# Minibinder design against membrane-bound D-sorbitol dehydrogenase

The target is a bacterial membrane-bound, FAD-containing D-sorbitol dehydrogenase.

Target sequence: MTSVVNRSAAGAAPADDRTSAGTSDTAGPTTPAAGAPTRLDRFLAFSVEATAFTRYELVGTGQAEAYLAAVDGVVGPALVDDLLDRYDLVLARAAAGEAGTSALLRRHLLGDARLGPVARNLAKMWFVGTWYELPRTWTEAYPLQTRNETFVVSAGAYVEGLLWPAIGANPPGAKPPGFGSWSQPPRIPAPR

Starting binder: MRKFDFSSSANLSSESIEQLVYFLFFSNNEEDLIEFLRKNGISEEAIKKIIHPHRIFSDFPIED

The predicted pose of the binder on its target:
Amino acid sequence: MTSVVNRSAAGAAPADDRTSAGTSDTAGPTTPAAGAPTRLDRFLAFSVEATAFTRYELVGTGQAEAYLAAVDGVVGPALVDDLLDRYDLVLARAAAGEAGTSALLRRHLLGDARLGPVARNLAKMWFVGTWYELPRTWTEAYPLQTRNETFVVSAGAYVEGLLWPAIGANPPGAKPPGFGSWSQPPRIPAPR
Amino acid sequence: MRKFDFSSSANLSSESIEQLVYFLFFSNNEEDLIEFLRKNGISEEAIKKIIHPHRIFSDFPIED
Repeated sequence: MTSVVNRSAAGAAPADDRTSAGTSDTAGPTTPAAGAPTRLDRFLAFSVEATAFTRYELVGTGQAEAYLAAVDGVVGPALVDDLLDRYDLVLARAAAGEAGTSALLRRHLLGDARLGPVARNLAKMWFVGTWYELPRTWTEAYPLQTRNETFVVSAGAYVEGLLWPAIGANPPGAKPPGFGSWSQPPRIPAPR
Repeated sequence: MRKFDFSSSANLSSESIEQLVYFLFFSNNEEDLIEFLRKNGISEEAIKKIIHPHRIFSDFPIED
């Protein structure tokens, strides 16, 4: 079977007017040129990797803009841009055949003391609609302008959490009689 | 568009959901996560999908 992923070389040729694919585009406040991925596109690409759900499934939740806005609001858009840039580096090195995507992700993004905890929180947010507080040691190193706290993004975000389709379940309290119960942050036991 | 797949078990209590979130995102023990999922009737296909974020994004659980 095609376990040889180095076949990506054939995919690089036909649209090589975009051979500088993303690596030369610096993240900025400006609207990207036509054909370049938007900031939301880059966030969704990372989110596909973080969740193992397709882009189509993620867009179908209706939550992508809200989640990007939530993380921007907590850690600032500059950090999020750095995270997306680091993910682009992972993709470029994987396409160049340097290592598998998971190994590069671990080395360049998850192993980063600043970006790693944020990337892991983004995965949690997709699955349960909840932003979890960052560790105290993190906020001591990288002070936030906002409160460092756990919160549910919205009732809609909780209902659209990927956990439910991943396990084939309904969210607890999702039925009409319990509609308002989603306004409380979900309680996650601290490890003992 | 969006649809829940009810072919798996959907009988998890709120307490079981809290445990699942713990195993998935706050624990390094993949074996316990898989056993918990199987015990609760989650299909092997669904388990394969869930394992991805556990391996990549939970606290330092990444194996090559």

All structures and binding effects described here are computed, not measured.

## R2->A/F4->M

In the binder's N-terminal loop, R2 grazes target E160 and F4 has no stable partner. Predicted binding is essentially unchanged, so the starting binder remains the working design. Neither new residue engages the target.

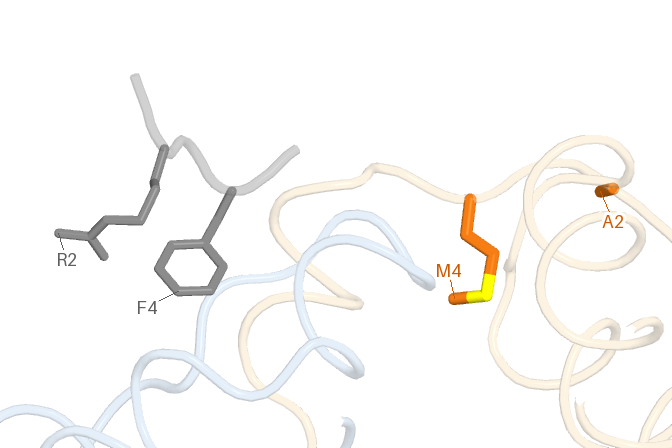
R2->A/F4->M, with old side chains gray and new ones orange; target residues, blue in other close-ups, are too distant to appear. Each close-up shows one of several predicted models, with close polar atoms joined by dashes; the text follows the consensus of the predictions, so the two can differ.

## R2->E/D64->S

This variant reverses the charge of R2, near target E160, and replaces the binder's unengaged last residue, D64. It ranks about the same and is not kept. Neither replacement finds a lasting contact.

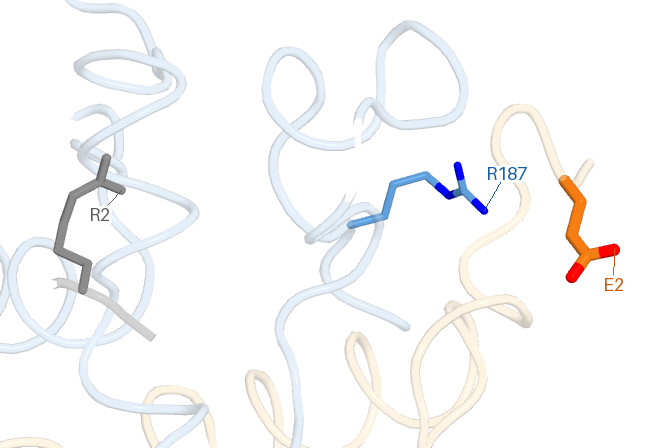
R2->E beside target R187.

## N28->D/A46->Q/K49->F/I56->L

Binder loop residue N28 has no stable contact. In the third helix, A46 brushes target A166, K49 lies on target A52 and F53 while pairing with E57, and I56 meets target L110.

The variant is predicted to strengthen binding and becomes the working design. F49 gives up the salt bridge but keeps both packing partners. L56 moves to target S102 and R106, Q46 skims target P165 through G168, and D28 stays free. An aromatic ring may suit the nonpolar patch at target F53, though no change is tested alone.

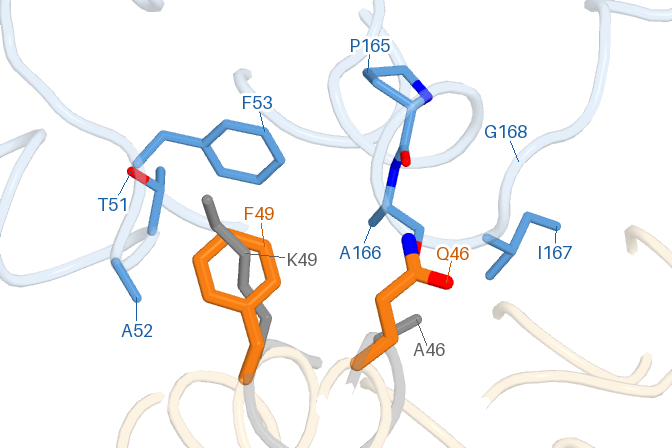
K49->F/A46->Q with target T51 through F53 and P165 through G168.

## F25->A/F57->M

F25, in the binder's first helix, rests on target A123, K124 and F127. F57, in the third, covers target F46, E49, A50, L105, L110 and A123.

The variant ranks far worse and is dropped. It has no reliable pose to inspect, but removing both rings probably strips away much of the hydrophobic contact.

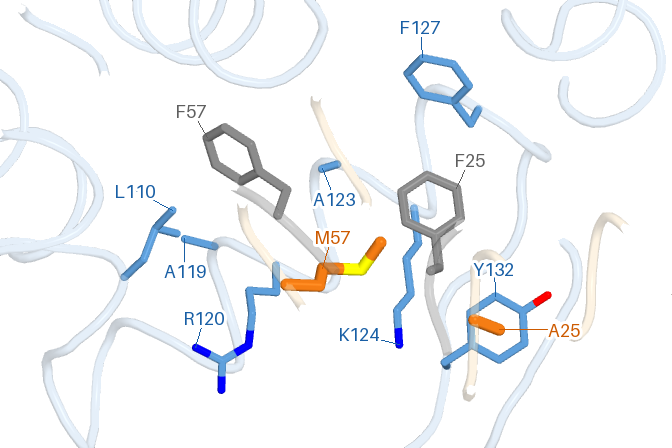
F25->A/F57->M with target L110, A123, K124 and F127.

## F4->P/F49->L

Binder F4 is unengaged, while F49 lies against target A52 and F53. This pair is predicted to weaken binding and is discarded. Neither new residue holds the target, although binder E18 gains target R187. The lost packing at position 49 may contribute, but so may a loop stiffened by proline.

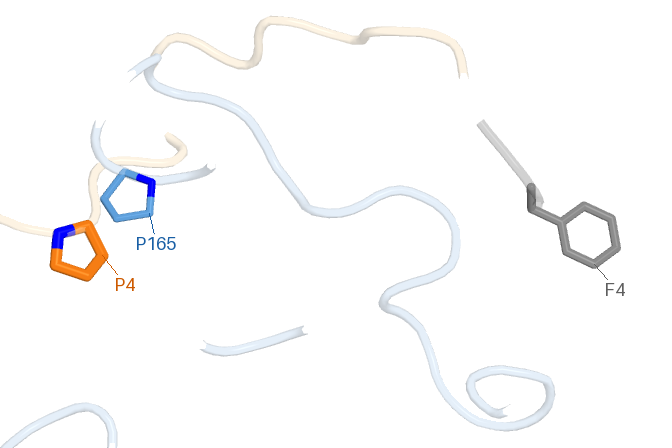
F4->P near target P165.

## I17->V/D59->W

I17, in the binder's first helix, sits on target W164 and P172. D59, in its C-terminal tail, forms a salt bridge with target K124.

The result is a poorer predicted binder and is not kept. V17 retains both partners, but W59 finds none, and the shifted tail loses its polar links to target R106. This points to the loss of the acid as the likelier cause.

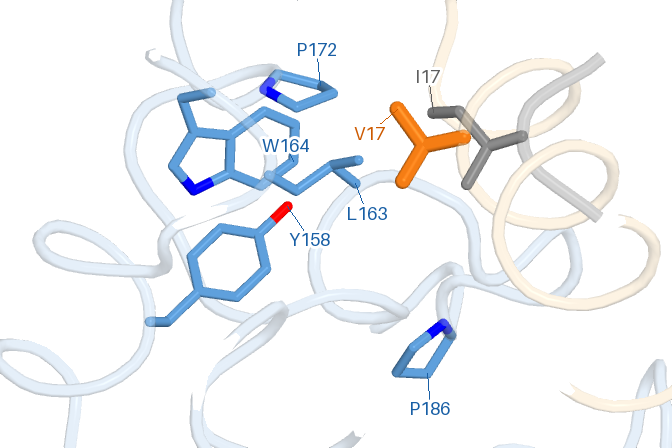
I17->V with target W164 and P172.

## F4->V/F25->A/F49->A/D64->M

Binder F4 is free, F25 touches target A123, K124 and F127, F49 touches target A52 and F53, and D64 now pairs with target R106.

These changes are predicted to destabilize the complex severely and are dropped. No trustworthy pose emerges. F25->A has now appeared in both large setbacks, which makes it the main suspect.

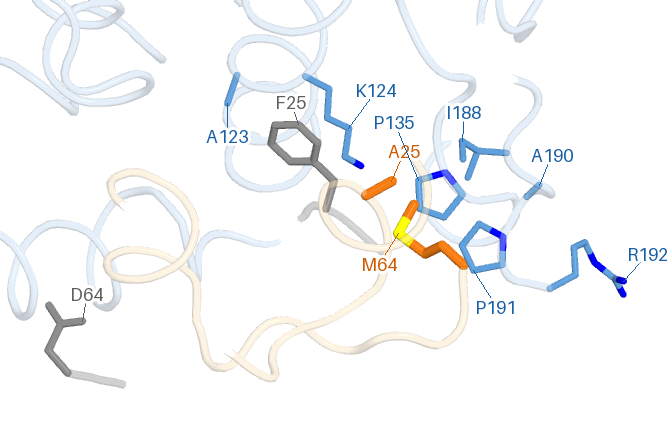
F25->A/D64->M with target A123, K124 and P135.

## L20->D/F25->H

In the binder's first helix, L20 nestles against target L163 and I167, and F25 against target A123, K124 and F127.

Predicted binding weakens sharply, and the working design stands. The pose is too uncertain to read. A charge facing aliphatic side chains is probably costly, and histidine is a smaller, more polar ring than phenylalanine.

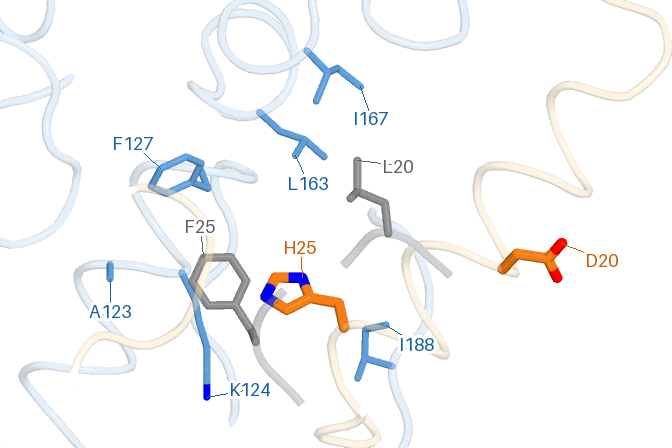
L20->D/F25->H with target K124, F127, L163 and I167.

## P53->M/F57->M

In the binder's third helix, P53 touches target F127, and F57 spans the patch around target A50, L110 and A123.

This variant is predicted to boost binding and becomes the working design. The pose shifts, with M53 reaching target T51 and F127 and M57 lying along target R120 and A123. Binder L56 takes over target A50 and L110 and F49 gains target F127, while H52 loses a hydrogen bond. Replacing proline may let the helix settle better. Because F57->M is tolerated here, suspicion for the F25->A/F57->M result falls further on F25->A.

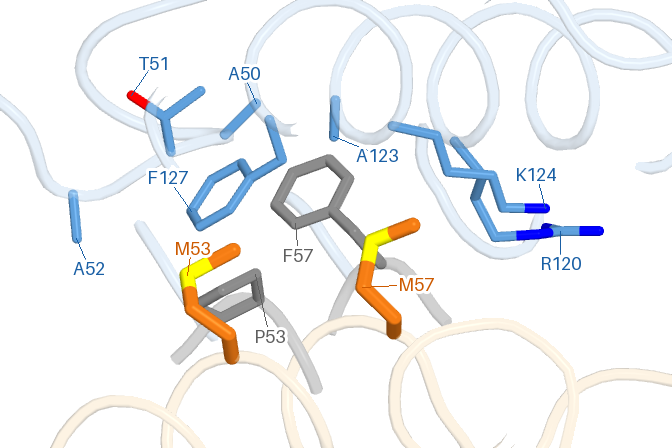
P53->M/F57->M with target T51, R120, A123 and F127.

## I17->V/L20->I/F49->G/S58->Q

Binder I17 contacts target W164 and P172, L20 contacts target L163 and I167, and F49 contacts target A52, F53, F127 and A166. The backbone of S58 hydrogen-bonds to target R106.

The variant ranks about level and is not adopted. V17 and Q58 preserve their contacts, I20 loosens and G49 loses its hold. In the shifted pose, binder L12, S14 and Q46 gain target A169, P172 and A166, respectively, perhaps compensating. The ring at position 49 thus appears dispensable in some settings.

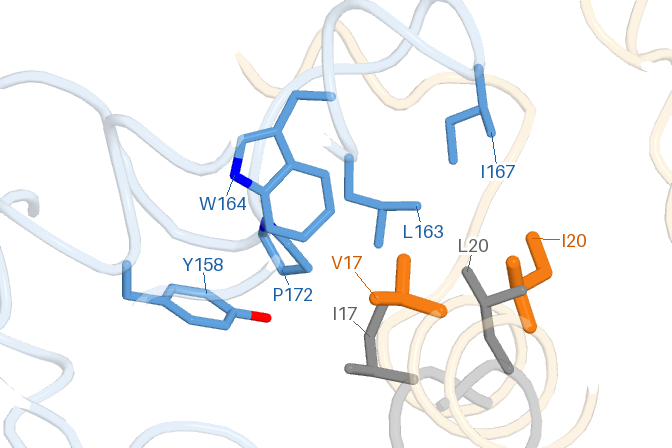
I17->V/L20->I with target L163, W164, I167 and P172.

## F25->D/E63->Y

Binder F25 rests on target K124 and F127. E63, in the tail, pairs with target R120 and touches P135.

This is a far poorer predicted binder and is discarded. D25 forms a salt bridge with target K124 but abandons F127, and Y63 trades its ion pair for packing on target P117 and P135. The new salt bridge apparently cannot make up for these losses.

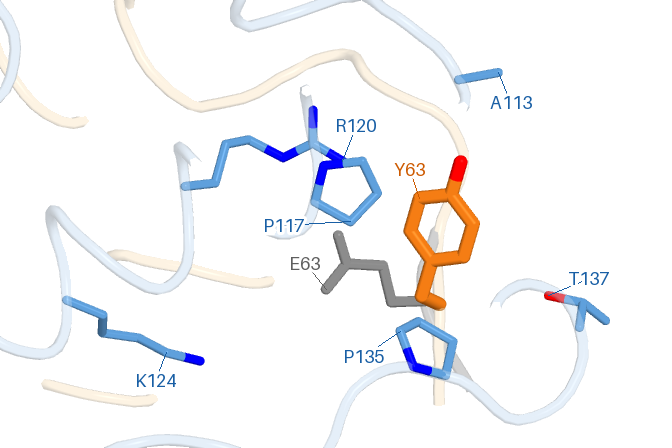
F25->D/E63->Y, showing position 63 with target P117, R120 and P135.

## F6->L/I42->F

In the binder's loops, F6 brushes target G168 and I42 leans on target I167. The changes are predicted to diminish binding and are not kept. L6 is unengaged. F42 still meets target I167, but binder L20, Q46 and F49 each lose packing, suggesting that the bulkier ring displaces its neighbours.

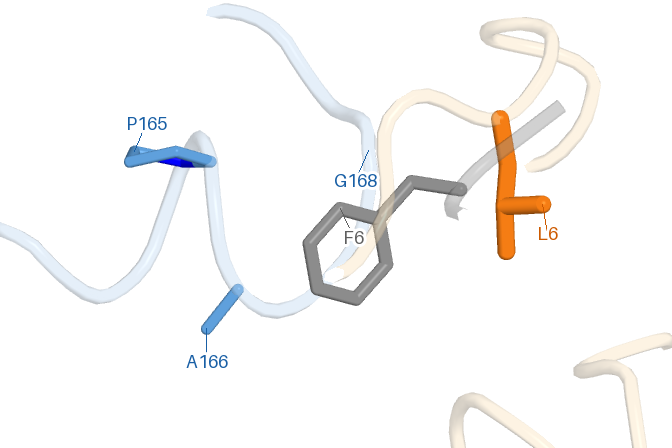
F6->L with target P165, A166 and G168.

## F6->L/F25->Y

Binder F6 skims target G168, and F25 lies on target K124 and F127. The variant ranks much worse and is dropped. L6 grazes target N170, and Y25 keeps target K124 but loses F127. New contacts from the binder's N-terminus do not compensate. F6->L also occurs in the preceding, milder setback, so the added hydroxyl may well fit poorly here.

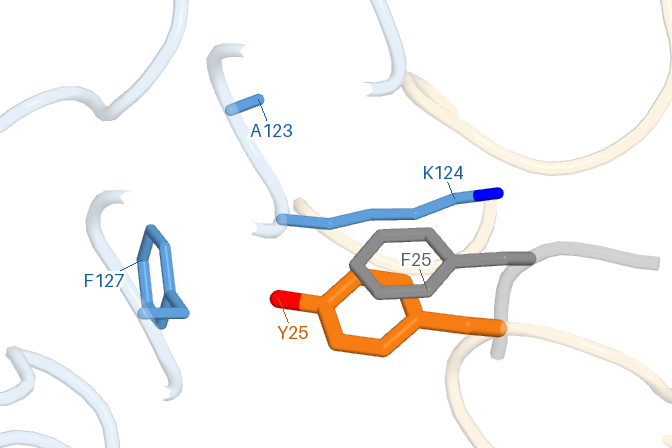
F25->Y with target A123, K124 and F127.

## R2->I/F25->M/L56->I/F60->N

Binder R2 is free, and F25 touches target K124 and F127. L56 meets target A50, R106 and L110, while tail residue F60 sits among target R106, L110, G111 and R120.

The set is predicted to destabilize the complex and is discarded. I2 and N60 are unengaged, and I56 keeps only target L110. M25 contacts target K124, V128 and Y132 but leaves F127. Lost hydrophobic packing is a plausible cause, though it cannot be pinned on one position.

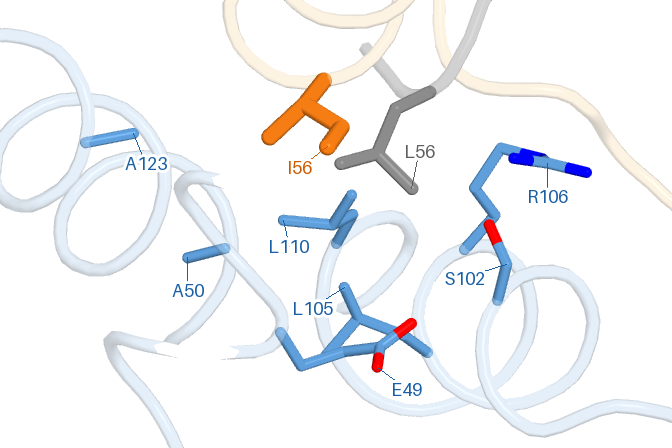
L56->I with target A50, R106 and L110.

## A10->G/F60->I

Binder loop residue A10 has no stable partner, whereas F60 contacts target R106, L110, G111 and R120. The variant ranks worse, leaving the working design in place. G10 skims target A169 and N170, I60 only grazes target R106, and binder M57 and E63 let go of target R120. A flat ring probably fits between the arginines better than a branched chain.

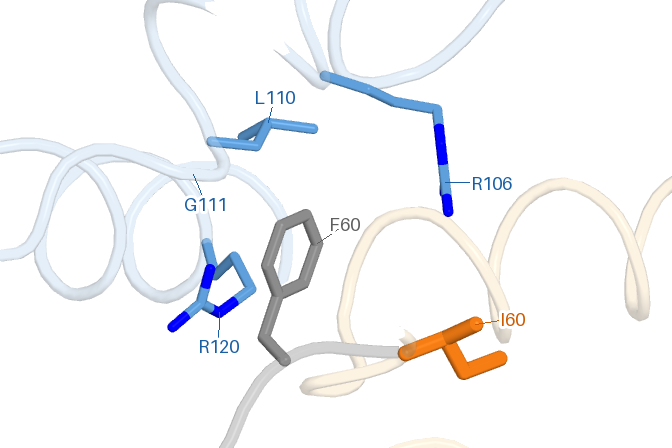
F60->I with target R106, L110, G111 and R120.

## K3->N/F49->W

Binder K3 is unengaged, and F49 touches target A52, F53, F127 and A166. These changes are predicted to weaken binding and are not carried forward. N3 stays free, W49 retains only target A52, and the binder's N-terminus moves onto target F53. Tryptophan may be too large for this site.

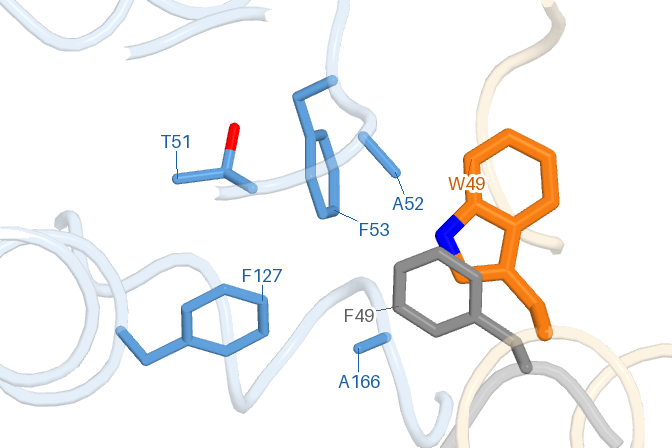
F49->W with target A52, F53, F127 and A166.

## V21->I/M53->L

V21, in the binder's first helix, lightly touches target V128, Y132 and L163. M53, in the third, contacts target T51 and F127.

The variant is a better predicted binder and becomes the working design. I21 now packs against target V128, L53 keeps target F127 but releases T51, and binder A10 gains target A169. Isoleucine's extra carbon may fill a gap, although the two changes are not separated.

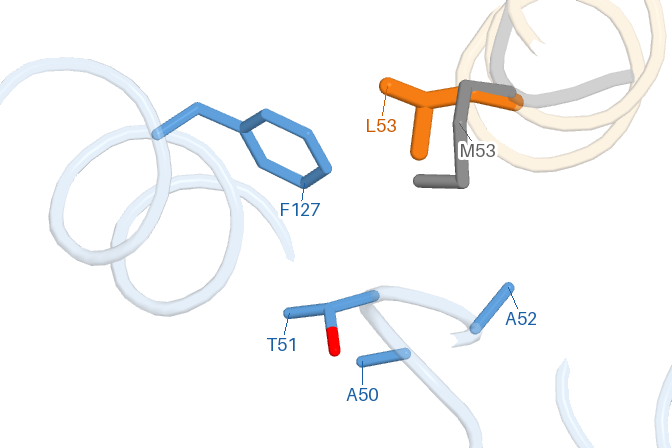
M53->L with target A50, T51, A52 and F127.

## What this target wants from a binder

The best design overall carries V21->I/N28->D/A46->Q/K49->F/P53->L/I56->L/F57->M. It ranks far better than the start, and its interface is predicted with confidence.

Final binder: MRKFDFSSSANLSSESIEQLIYFLFFSDNEEDLIEFLRKNGISEEQIKFIIHLHRLMSDFPIED

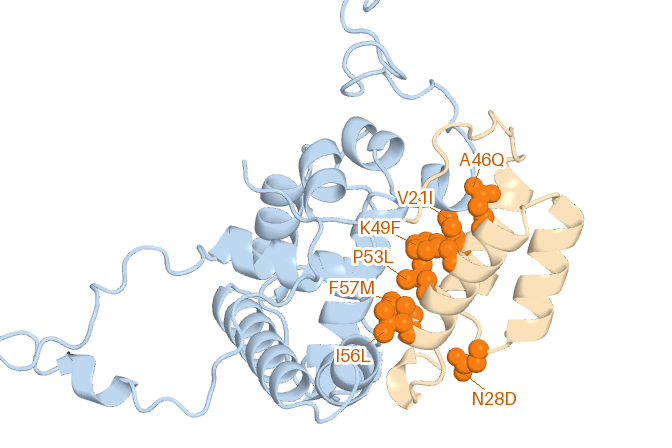
The final complex, with the target pale blue, the binder pale orange and changed side chains as orange spheres.

The predictions favor a largely hydrophobic interface. The strongest preference is for phenylalanine at binder position 25, against target K124 and F127: every variant replacing it ranks worse, though each carries other changes. Binder F60 also appears valuable, between target R106 and R120.

Aliphatic side chains suit binder positions 17, 20 and 21, facing target W164, L163/I167 and V128, respectively. In the third helix, the predictions favor L53 on target F127, L56 on target A50 and L110, and M57 along target R120 and A123. Phenylalanine fits position 49, although one glycine variant holds level. In the tail, acidic side chains appear useful near target R120 and K124, and the binder's backbone at 55, 56 and 58 hydrogen-bonds to target R106.

The predictions argue against small or polar residues at binder position 25 and, more tentatively, against charge at 20, losing the ring at 60, and extra bulk at 42 or 49.